# Replacements at an Antibody Interface with a DUF952 Domain-Containing Protein

The target was a DUF952 domain-containing protein from Balneolaceae, and the binder was an antibody Fv. The site posed a mixed chemical problem: oily strand residues lay among acidic ones, beside a closing loop segment that offered both side chains and exposed backbone. A binder therefore had to bury greasy surface without stranding charge or polar backbone groups. Structures and rankings alike were computed, not measured, so experiments might disagree with them.

Target sequence: MQEDLIFHAVSRRKWTRLNKNGQFTPEDFEEEGKIQCAVPDKLQEYLNTHFKDRKNLILLVIDVSRLATNIRKSKENGYIYLKDPINIDAILDKIRIDSNEKGEFDLSVKSFT

Starting binder sequence: VH: QVQLQESGPGLVKPSETLSLTCTVSGSSLTDYAVHWVRQPPGKGLEGLGVINKDGKTLYNSALMSRVTISKDNSKSQVSLKMSSLTAADTAVYYCARNFGHGKMDVWGQGTTVTVSS VL: DIQMTQSPSSLSASLGDRVTISCSASQGLLVLLNWYQQKPDGTVKLLIYYANRLQSGVPSRFSGSGSGTDYTLTISSLQPEDIATYYCQQGYDYPLTFGGGTKLEIK

The predicted pose of the binder on its target:
């Protein structure tokens, strides 16, 4: 009974280039073998740790129930890791996000279940 | 098949305390949150509050001084208490389970409460 | 609190018409927007969750779209049983709030 939503951020340019054949494969996937995603409770930390000062990002809002790959939650840092590319039909939306004047993201989703 | 059913008095007097029970069958209250939602006659739906799987609560800010939600997992029951009733509290009261981010996929049938002298 | 504004507040349409109902939020919801149908007898059921996901058992003539602050519920071909009041509800931040409702009638 865990979260049914997870998030992944990518630049708009990389989204356009790497969204092929019904799936999205992050650029560093071949090297790392996994895709980092954030649960709602980790979303703001994820953005501010990895994307500080960034503009023109696309936030992928992902329906876990539609993912074609297994997920693993890291005990160390609480992030979700996918072992395969993200199938497009699991993506609920692609939302443009930008850092604010301090270079930070003020974006959180409250979970209360 | 999960079912929720509200029960309680249909008629209550002003200044008294309303006490409603939502009885859940077909699933465990340890797995999701339960909301109370009301609808005054001719008006829209208004959330009153929520109790989550761990027993923590959040309330509608306009009503939080008068509303208490609690649950008994062993009886599969969620309770609503609302003090200091007025005629404005006349409404149909629903309970609904939330299995995600506001995804209220199962609702009770609703119970009508009339506040009248 | 997030303010939810539905339009129109009431709507009359003919059988077979395409019907659209709009919902606007005072801030972005990251597609955490749900739609409910309330029948005249008071029965409430979930139609669409997370903007565009059809709930199990809901006819395919219902669909949802939108993101950010603006969302739409569409009935592609109005049927007699669709006489109801429709509510949007944001699931983004607590307290969870509902739109004011759209009462749908058939001419």

Binder residues are numbered sequentially along each chain. In the starting model, heavy-chain Val50, Asn52, Lys56 and Leu58 surrounded target Phe112, while heavy-chain Lys53 paired backbone to backbone with target Thr113. Light-chain Leu30, Val31 and Leu32 covered the oily strands, and light-chain Arg53 formed a salt bridge with target Asp63. Each step below was ranked by predicted binding against the parent sequence, meaning the best design up to that point.

## 1. Light-chain position 92: arginine

The replacement was arginine in place of light-chain Tyr92, in the third light-chain loop. The tyrosine side chain hydrogen-bonded to the backbone of target Ser108 and lay against Ser108 and Val109.

The variant ranked better than the parent sequence, and Arg92 was carried forward. Arginine kept the bond to the Ser108 backbone and the contact with Val109, and a backbone-to-backbone hydrogen bond with target Lys110 appeared. A likely reason is that this long, polar side chain suited a stretch of exposed backbone. Heavy-chain His101 lost its hydrogen bond to target Glu3, evidently a tolerable cost.

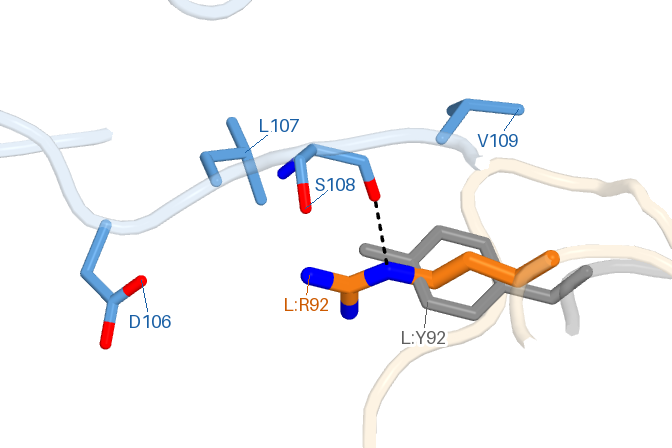
Arginine in place of light-chain Tyr92, near target Leu107, Ser108 and Val109; the old side chain is gray, the new one orange and the target's residues blue. Dashes in these pictures mark polar contacts in a single prediction; only those that persist from model to model count as bonds in the text.

## 2. Heavy-chain position 50: tyrosine

Tyrosine was placed at heavy-chain Val50, in the second heavy-chain loop, where the small valine rested against target Phe112.

This variant ranked worse, and the parent sequence stood. Tyr50 still touched Phe112, and three neighboring binder residues gained contact with that ring. Meanwhile, heavy-chain Asn52 let go of Phe112 and Lys53 lost its backbone pairing with target Thr113. The larger side chain probably disturbed an arrangement that had suited valine.

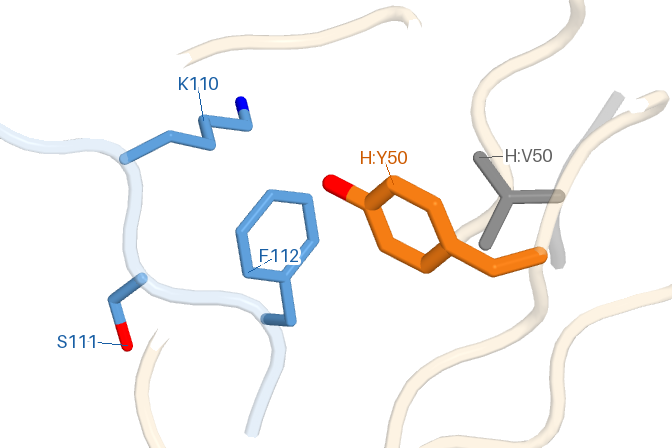
Tyrosine in place of heavy-chain Val50, near target Lys110, Ser111 and Phe112.

## 3. Light-chain positions 30 and 96: methionine and tyrosine

Two replacements came together: methionine for light-chain Leu30 and tyrosine for light-chain Leu96. Leu30, in the first light-chain loop, touched target Ile95 and Leu107; Leu96, in the third, had no steady target contact.

The pair ranked worse and was not kept. Met30 reached further over the oily patch, adding target Phe7 and Val109, but Tyr96 made only fleeting contacts. Light-chain Arg92 lost its backbone pairing with target Lys110, which may have outweighed the added greasy contact. The test could not say which replacement was responsible.

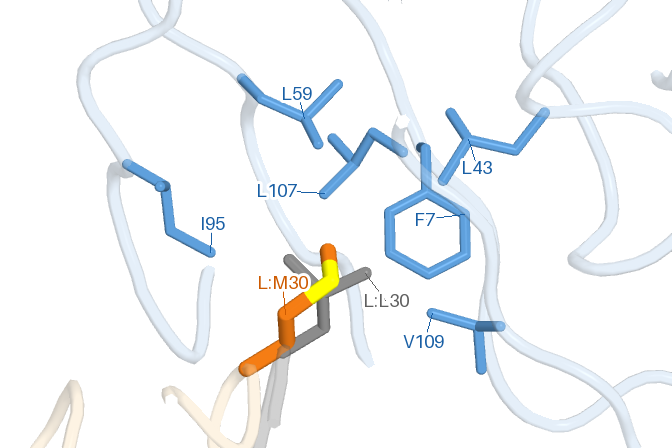
Methionine in place of light-chain Leu30, near target Phe7, Ile95, Leu107 and Val109.

## 4. Light-chain positions 53 and 92: lysine and tyrosine

Here lysine replaced light-chain Arg53 and tyrosine replaced light-chain Arg92, restoring the original residue at 92. Arg53 held a salt bridge with target Asp63; Arg92 engaged the backbone of Ser108 and Lys110 and touched Val109.

The double variant ranked far worse than the parent sequence. Lys53 kept the salt bridge and gained a hydrogen bond to target Ser65, so the charge pairing itself survived. Tyr92 retained only the contact with Val109. The lost hydrogen bonds at 92 offer a plausible explanation, though the two replacements were not separated.

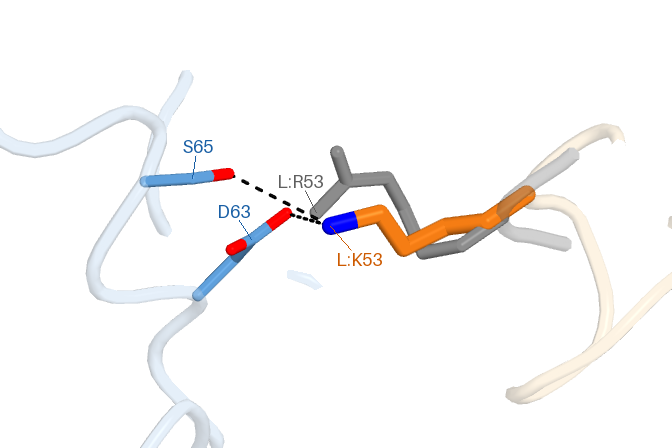
Lysine in place of light-chain Arg53, near target Asp63 and Ser65.

## 5. Heavy-chain position 31, light-chain positions 50 and 96: serine, tryptophan and tyrosine

Three replacements were combined: serine for heavy-chain Asp31, tryptophan for light-chain Tyr50 and tyrosine for light-chain Leu96. Asp31 only grazed target Met1. Tyr50 hydrogen-bonded to target Asp4 and lay against it, and Leu96 made no steady contact.

The combination ranked far worse. Trp50 spread over target Asp4, Leu5 and Leu92, and Tyr96 hydrogen-bonded to Ser111 and to the backbone of Phe112. On the heavy chain, however, Lys53 lost its backbone bond to Thr113, and Ala33 and Lys56 lost contacts. Weaker heavy-chain engagement may have been the cost; no single replacement can be blamed.

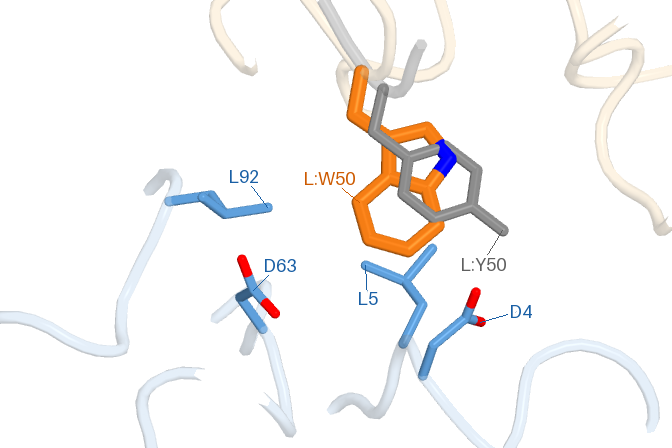
Tryptophan in place of light-chain Tyr50, near target Asp4, Leu5, Asp63 and Leu92.

## 6. Light-chain position 30: tyrosine

Tyrosine was tested alone in place of light-chain Leu30, which covered target Ile95 and Leu107.

It ranked far worse than the parent sequence, although Tyr30 kept both contacts and added target Val109. The contact list does not explain the drop. One possibility is that a bulky ring with a polar hydroxyl fitted this oily patch poorly.

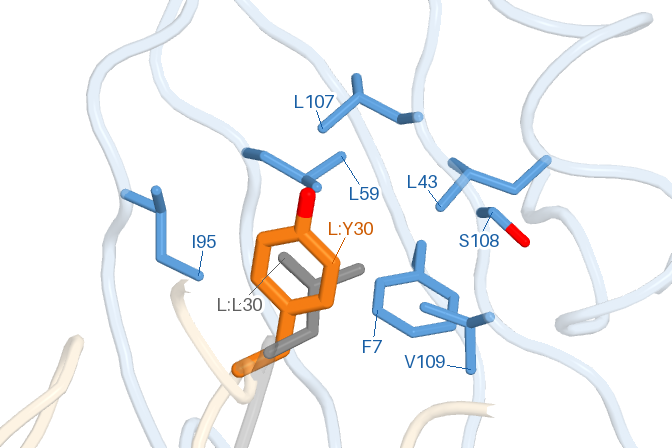
Tyrosine in place of light-chain Leu30, near target Phe7, Ile95, Leu107 and Val109.

## 7. Heavy-chain position 33 and light-chain position 93: valine and tyrosine

Valine replaced heavy-chain Ala33, which touched target Thr113, and tyrosine replaced light-chain Asp93, which barely met target Lys110.

Together they ranked far worse. Val33 still met Thr113, but Tyr93 had no steady contact. Nearby, light-chain Arg92 lost its backbone bond with Lys110, and light-chain Tyr94 lost both its contact with Lys110 and its hydrogen bond to the Ser111 backbone. Exchanging a small acid for a large ring beside a lysine may have contributed, but the valine could have too.

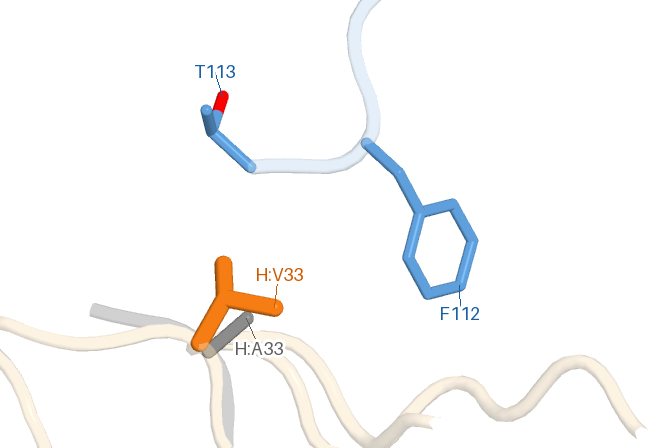
Valine in place of heavy-chain Ala33, near target Phe112 and Thr113, with the old binder laid onto the new pose.

## 8. Light-chain positions 30, 50 and 96: methionine, tryptophan and tyrosine

This step joined methionine for light-chain Leu30, tryptophan for Tyr50 and tyrosine for Leu96. The old residues touched target Ile95 and Leu107, hydrogen-bonded to target Asp4, and made no steady contact, respectively.

The trio ranked far worse than the parent sequence. Met30 and Trp50 both covered more target surface, and Tyr96 hydrogen-bonded to the Phe112 backbone. Yet heavy-chain Lys103 lost its salt bridge with Asp4, and Ala33 and Lys56 lost contacts. The light chain's gains perhaps came at the heavy chain's expense.

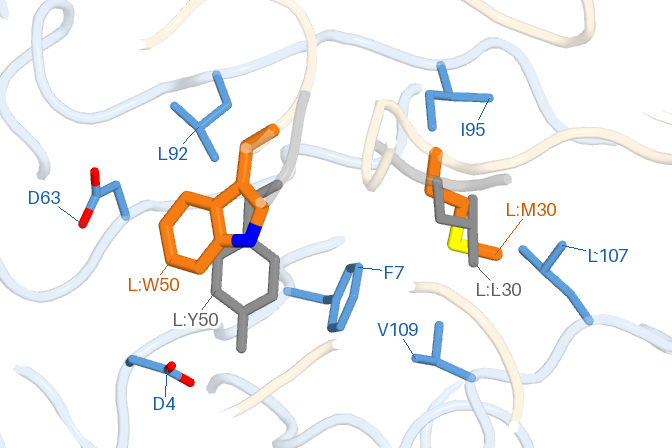
Methionine in place of light-chain Leu30 and tryptophan in place of light-chain Tyr50, near target Asp4, Phe7, Leu92 and Ile95.

## 9. Light-chain positions 31, 50 and 52: methionine, histidine and alanine

Methionine replaced light-chain Val31, histidine replaced Tyr50 and alanine replaced Asn52. Val31 touched target Val61 and Asp93, Tyr50 hydrogen-bonded to Asp4, and Asn52 only skimmed Leu92.

This set ranked worse. Met31 held the same contacts as valine, and His50 lay against Asp4 and Leu5 but lost the hydrogen bond. Ala52 touched nothing steadily. The missing bond to an acidic residue is a reasonable suspect, although the three replacements were never separated.

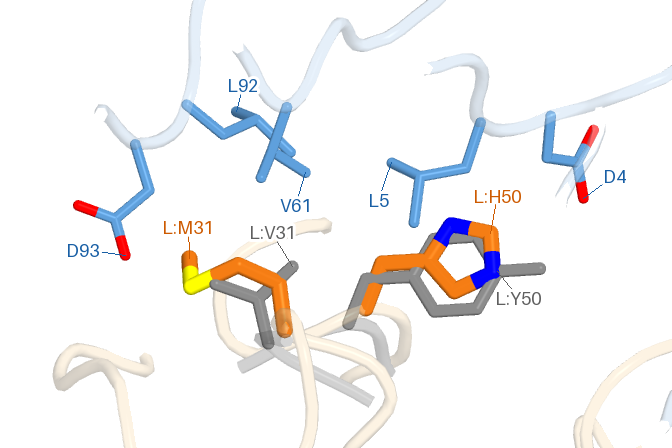
Methionine in place of light-chain Val31 and histidine in place of light-chain Tyr50, near target Asp4, Leu5, Val61 and Asp93.

## 10. Heavy-chain position 101, light-chain positions 30 and 50: threonine, methionine and tryptophan

Threonine replaced heavy-chain His101, alongside methionine for light-chain Leu30 and tryptophan for light-chain Tyr50. His101, in the third heavy-chain loop, lay against target Pro40 and Ser111. Leu30 covered Ile95 and Leu107, and Tyr50 hydrogen-bonded to Asp4.

The variant ranked better, and all three replacements entered the parent sequence. Thr101 hydrogen-bonded to target Asp4 through both backbone and side chain, and also met Leu5. Met30 covered Phe7, Ile95, Leu107 and Val109, while Trp50 spanned Asp4, Leu5, Asp63 and Leu92. The new bonds from Thr101 may have made up for those lost from Tyr50 and heavy-chain Lys103, but the credit belongs to the set.

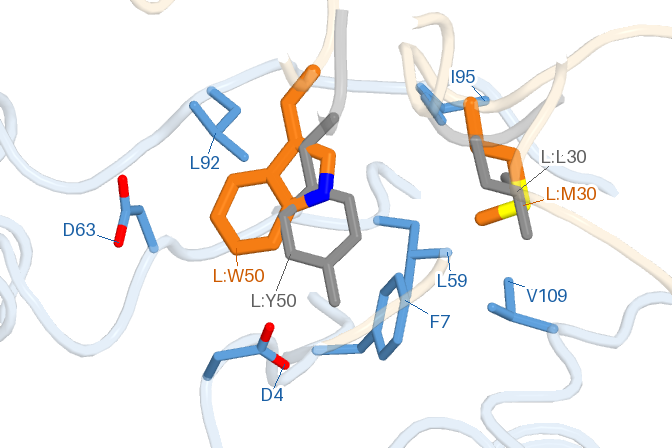
Methionine in place of light-chain Leu30 and tryptophan in place of light-chain Tyr50, near target Asp4, Phe7, Asp63, Leu92 and Ile95.

## 11. Heavy-chain positions 32 and 98, light-chain position 92: tryptophan, aspartate and lysine

Tryptophan replaced heavy-chain Tyr32, aspartate replaced heavy-chain Asn98 and lysine replaced light-chain Arg92. Tyr32 and Asn98 had only marginal contacts near the end of the target chain; Arg92 bonded to the backbone of Ser108 and Lys110 and touched Val109.

The combination ranked far worse than the parent sequence. Lys92 preserved both hydrogen bonds but not the contact with Val109. Trp32 gained nothing steady, and heavy-chain Thr101 lost both bonds to Asp4. That loss of polar pairing probably mattered, whichever replacement caused it.

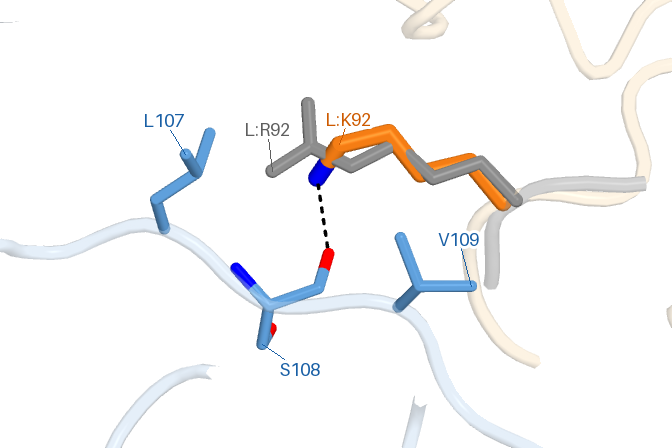
Lysine in place of light-chain Arg92, near target Leu107, Ser108 and Val109.

## 12. Heavy-chain position 58 and light-chain position 92: alanine and tyrosine

Alanine replaced heavy-chain Leu58, which lay against target Phe112, and tyrosine replaced light-chain Arg92, with its backbone bonds to Ser108 and Lys110.

The pair ranked far worse, and the model did not settle on a trustworthy arrangement, so no new contacts can be read. Alanine offers much less oily surface for an aromatic ring, which may have contributed, but the two effects cannot be divided.

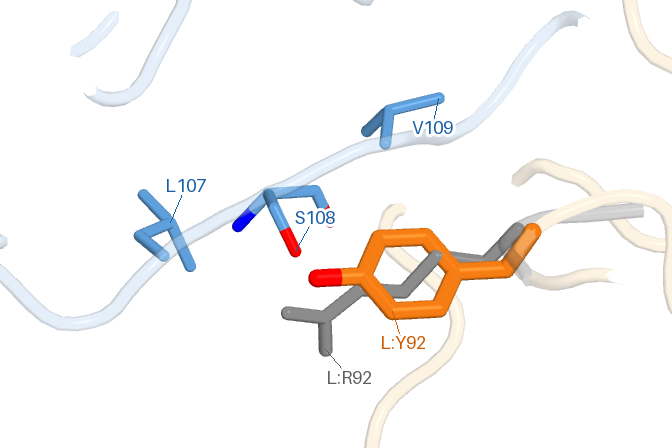
Tyrosine in place of light-chain Arg92, near target Leu107, Ser108 and Val109, with the variant laid onto the earlier design's pose.

## 13. Light-chain position 31: asparagine

Asparagine was tested alone in place of light-chain Val31, which now rested against target Leu92 and Asp93.

The variant ranked worse. Asn31 formed a hydrogen bond to the Leu92 backbone and stayed near Asp93, but no longer covered the Leu92 side. The gain of a polar bond apparently did not repay the loss of oily contact.

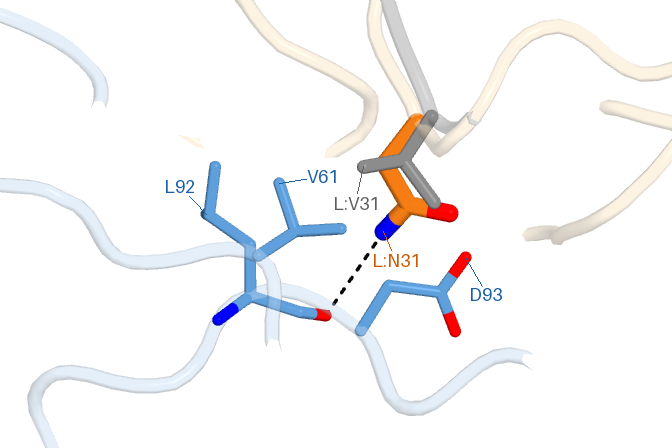
Asparagine in place of light-chain Val31, near target Val61, Leu92 and Asp93.

## 14. Heavy-chain position 58: glutamine

Glutamine alone replaced heavy-chain Leu58, the oily neighbor of target Phe112.

It ranked far worse than the parent sequence, even though Gln58 still touched Phe112. Elsewhere, heavy-chain Thr101 lost both hydrogen bonds to Asp4 and light-chain Tyr94 lost its bond to the Ser111 backbone. A polar side chain against an aromatic ring was probably a poor exchange for leucine.

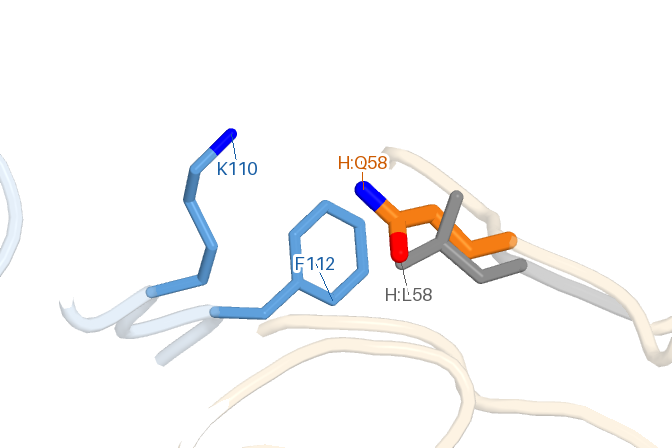
Glutamine in place of heavy-chain Leu58, near target Lys110 and Phe112.

## 15. Heavy-chain position 102 and light-chain position 96: serine and tyrosine

Serine replaced heavy-chain Gly102 and tyrosine replaced light-chain Leu96. Neither old residue had a steady target contact.

The pair ranked better, and both replacements were carried forward. Tyr96 hydrogen-bonded to the backbone of target Lys110 and Ser111, while Ser102 only brushed those residues. The new polar bonds probably outweighed contacts lost by heavy-chain Ala33 and Lys56 and light-chain Tyr94. Tyr96 had been present in three weaker combinations, so its surroundings appeared to matter.

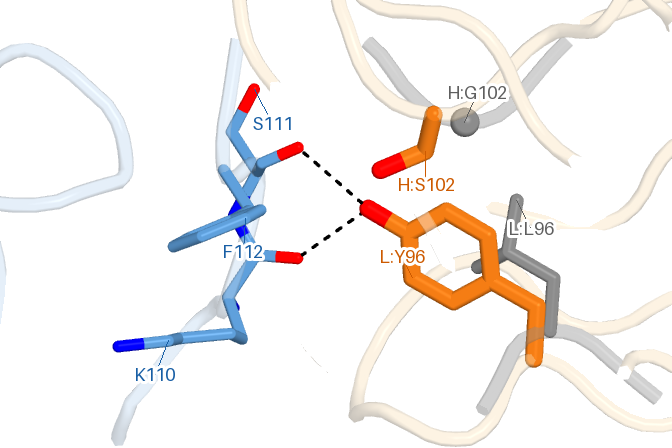
Tyrosine in place of light-chain Leu96 and serine in place of heavy-chain Gly102, near target Lys110, Ser111 and Phe112.

## 16. Heavy-chain position 32, light-chain positions 32 and 91: leucine, serine and leucine

Leucine replaced heavy-chain Tyr32, serine replaced light-chain Leu32 and leucine replaced light-chain Gly91. Light-chain Leu32 lay against target Leu5 and Val109; the other two had marginal contacts.

The set ranked far worse. Ser32 barely met Val109 and lost Leu5, and neither leucine gained a steady contact. Heavy-chain Phe99 also left Met1, and light-chain Val31 left Leu92 and Asp93. Putting a small polar residue in an oily spot likely hurt, though the set was not separated.

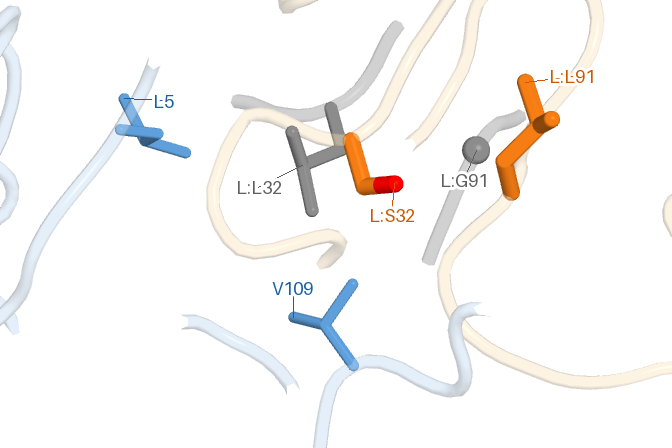
Serine in place of light-chain Leu32 and leucine in place of light-chain Gly91, near target Leu5 and Val109.

## 17. Heavy-chain position 56: asparagine

Asparagine replaced heavy-chain Lys56, by then only lightly touching target Phe112.

The variant ranked about level with the parent sequence, which was retained. Asn56 made the same slight contact, consistent with a position that contributed little.

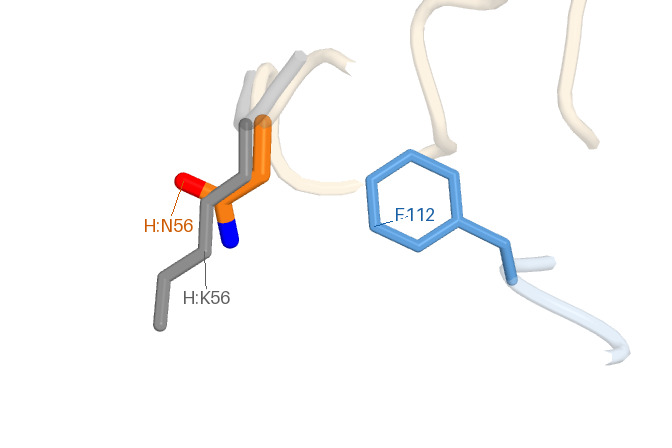
Asparagine in place of heavy-chain Lys56, near target Phe112.

## Final design and what the target favored

The best design was the parent sequence from step 15, which ranked far better than the start. It carried heavy-chain Thr101 and Ser102 and light-chain Met30, Trp50, Arg92 and Tyr96.

Final binder sequence: VH: QVQLQESGPGLVKPSETLSLTCTVSGSSLTDYAVHWVRQPPGKGLEGLGVINKDGKTLYNSALMSRVTISKDNSKSQVSLKMSSLTAADTAVYYCARNFGTSKMDVWGQGTTVTVSS VL: DIQMTQSPSSLSASLGDRVTISCSASQGLMVLLNWYQQKPDGTVKLLIYWANRLQSGVPSRFSGSGSGTDYTLTISSLQPEDIATYYCQQGRDYPYTFGGGTKLEIK

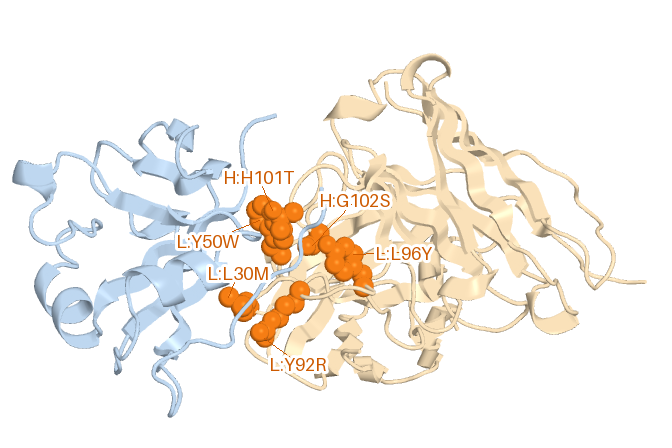
The whole final complex, with the target pale blue, the binder pale orange, and the side chains that differ from the start shown as orange spheres.

The predictions favored oily side chains over the target's greasy strands. Light-chain positions 30, 31 and 32 carried that surface as methionine, valine and leucine. Tyrosine at 30 and asparagine at 31 each ranked lower alone; serine at 32 did so only within a set. On the heavy chain, Val50 and Leu58 suited target Phe112, and a larger ring at 50 or a polar glutamine at 58 was best avoided.

The target's closing segment called for side chains that could bond to exposed backbone. Arginine at light-chain 92 did this and ranked better than tyrosine when tested alone; later returns to tyrosine, and a change to lysine, came only in losing combinations. Tyrosine at light-chain 96 also met backbone, but succeeded only alongside heavy-chain Ser102, after Thr101 was in place.

Near target Asp4, the winning set paired hydrogen-bonding threonine at heavy-chain 101 with broad tryptophan at light-chain 50. Tryptophan had failed in two earlier sets, so it should not be treated as beneficial by itself. Arg53 on the light chain remained a sensible charge partner for Asp63, although lysine was never tested there alone.

The broader lesson is that added contact did not guarantee a better rank. Replacements were best judged by whether they also preserved the bonds and packing around them.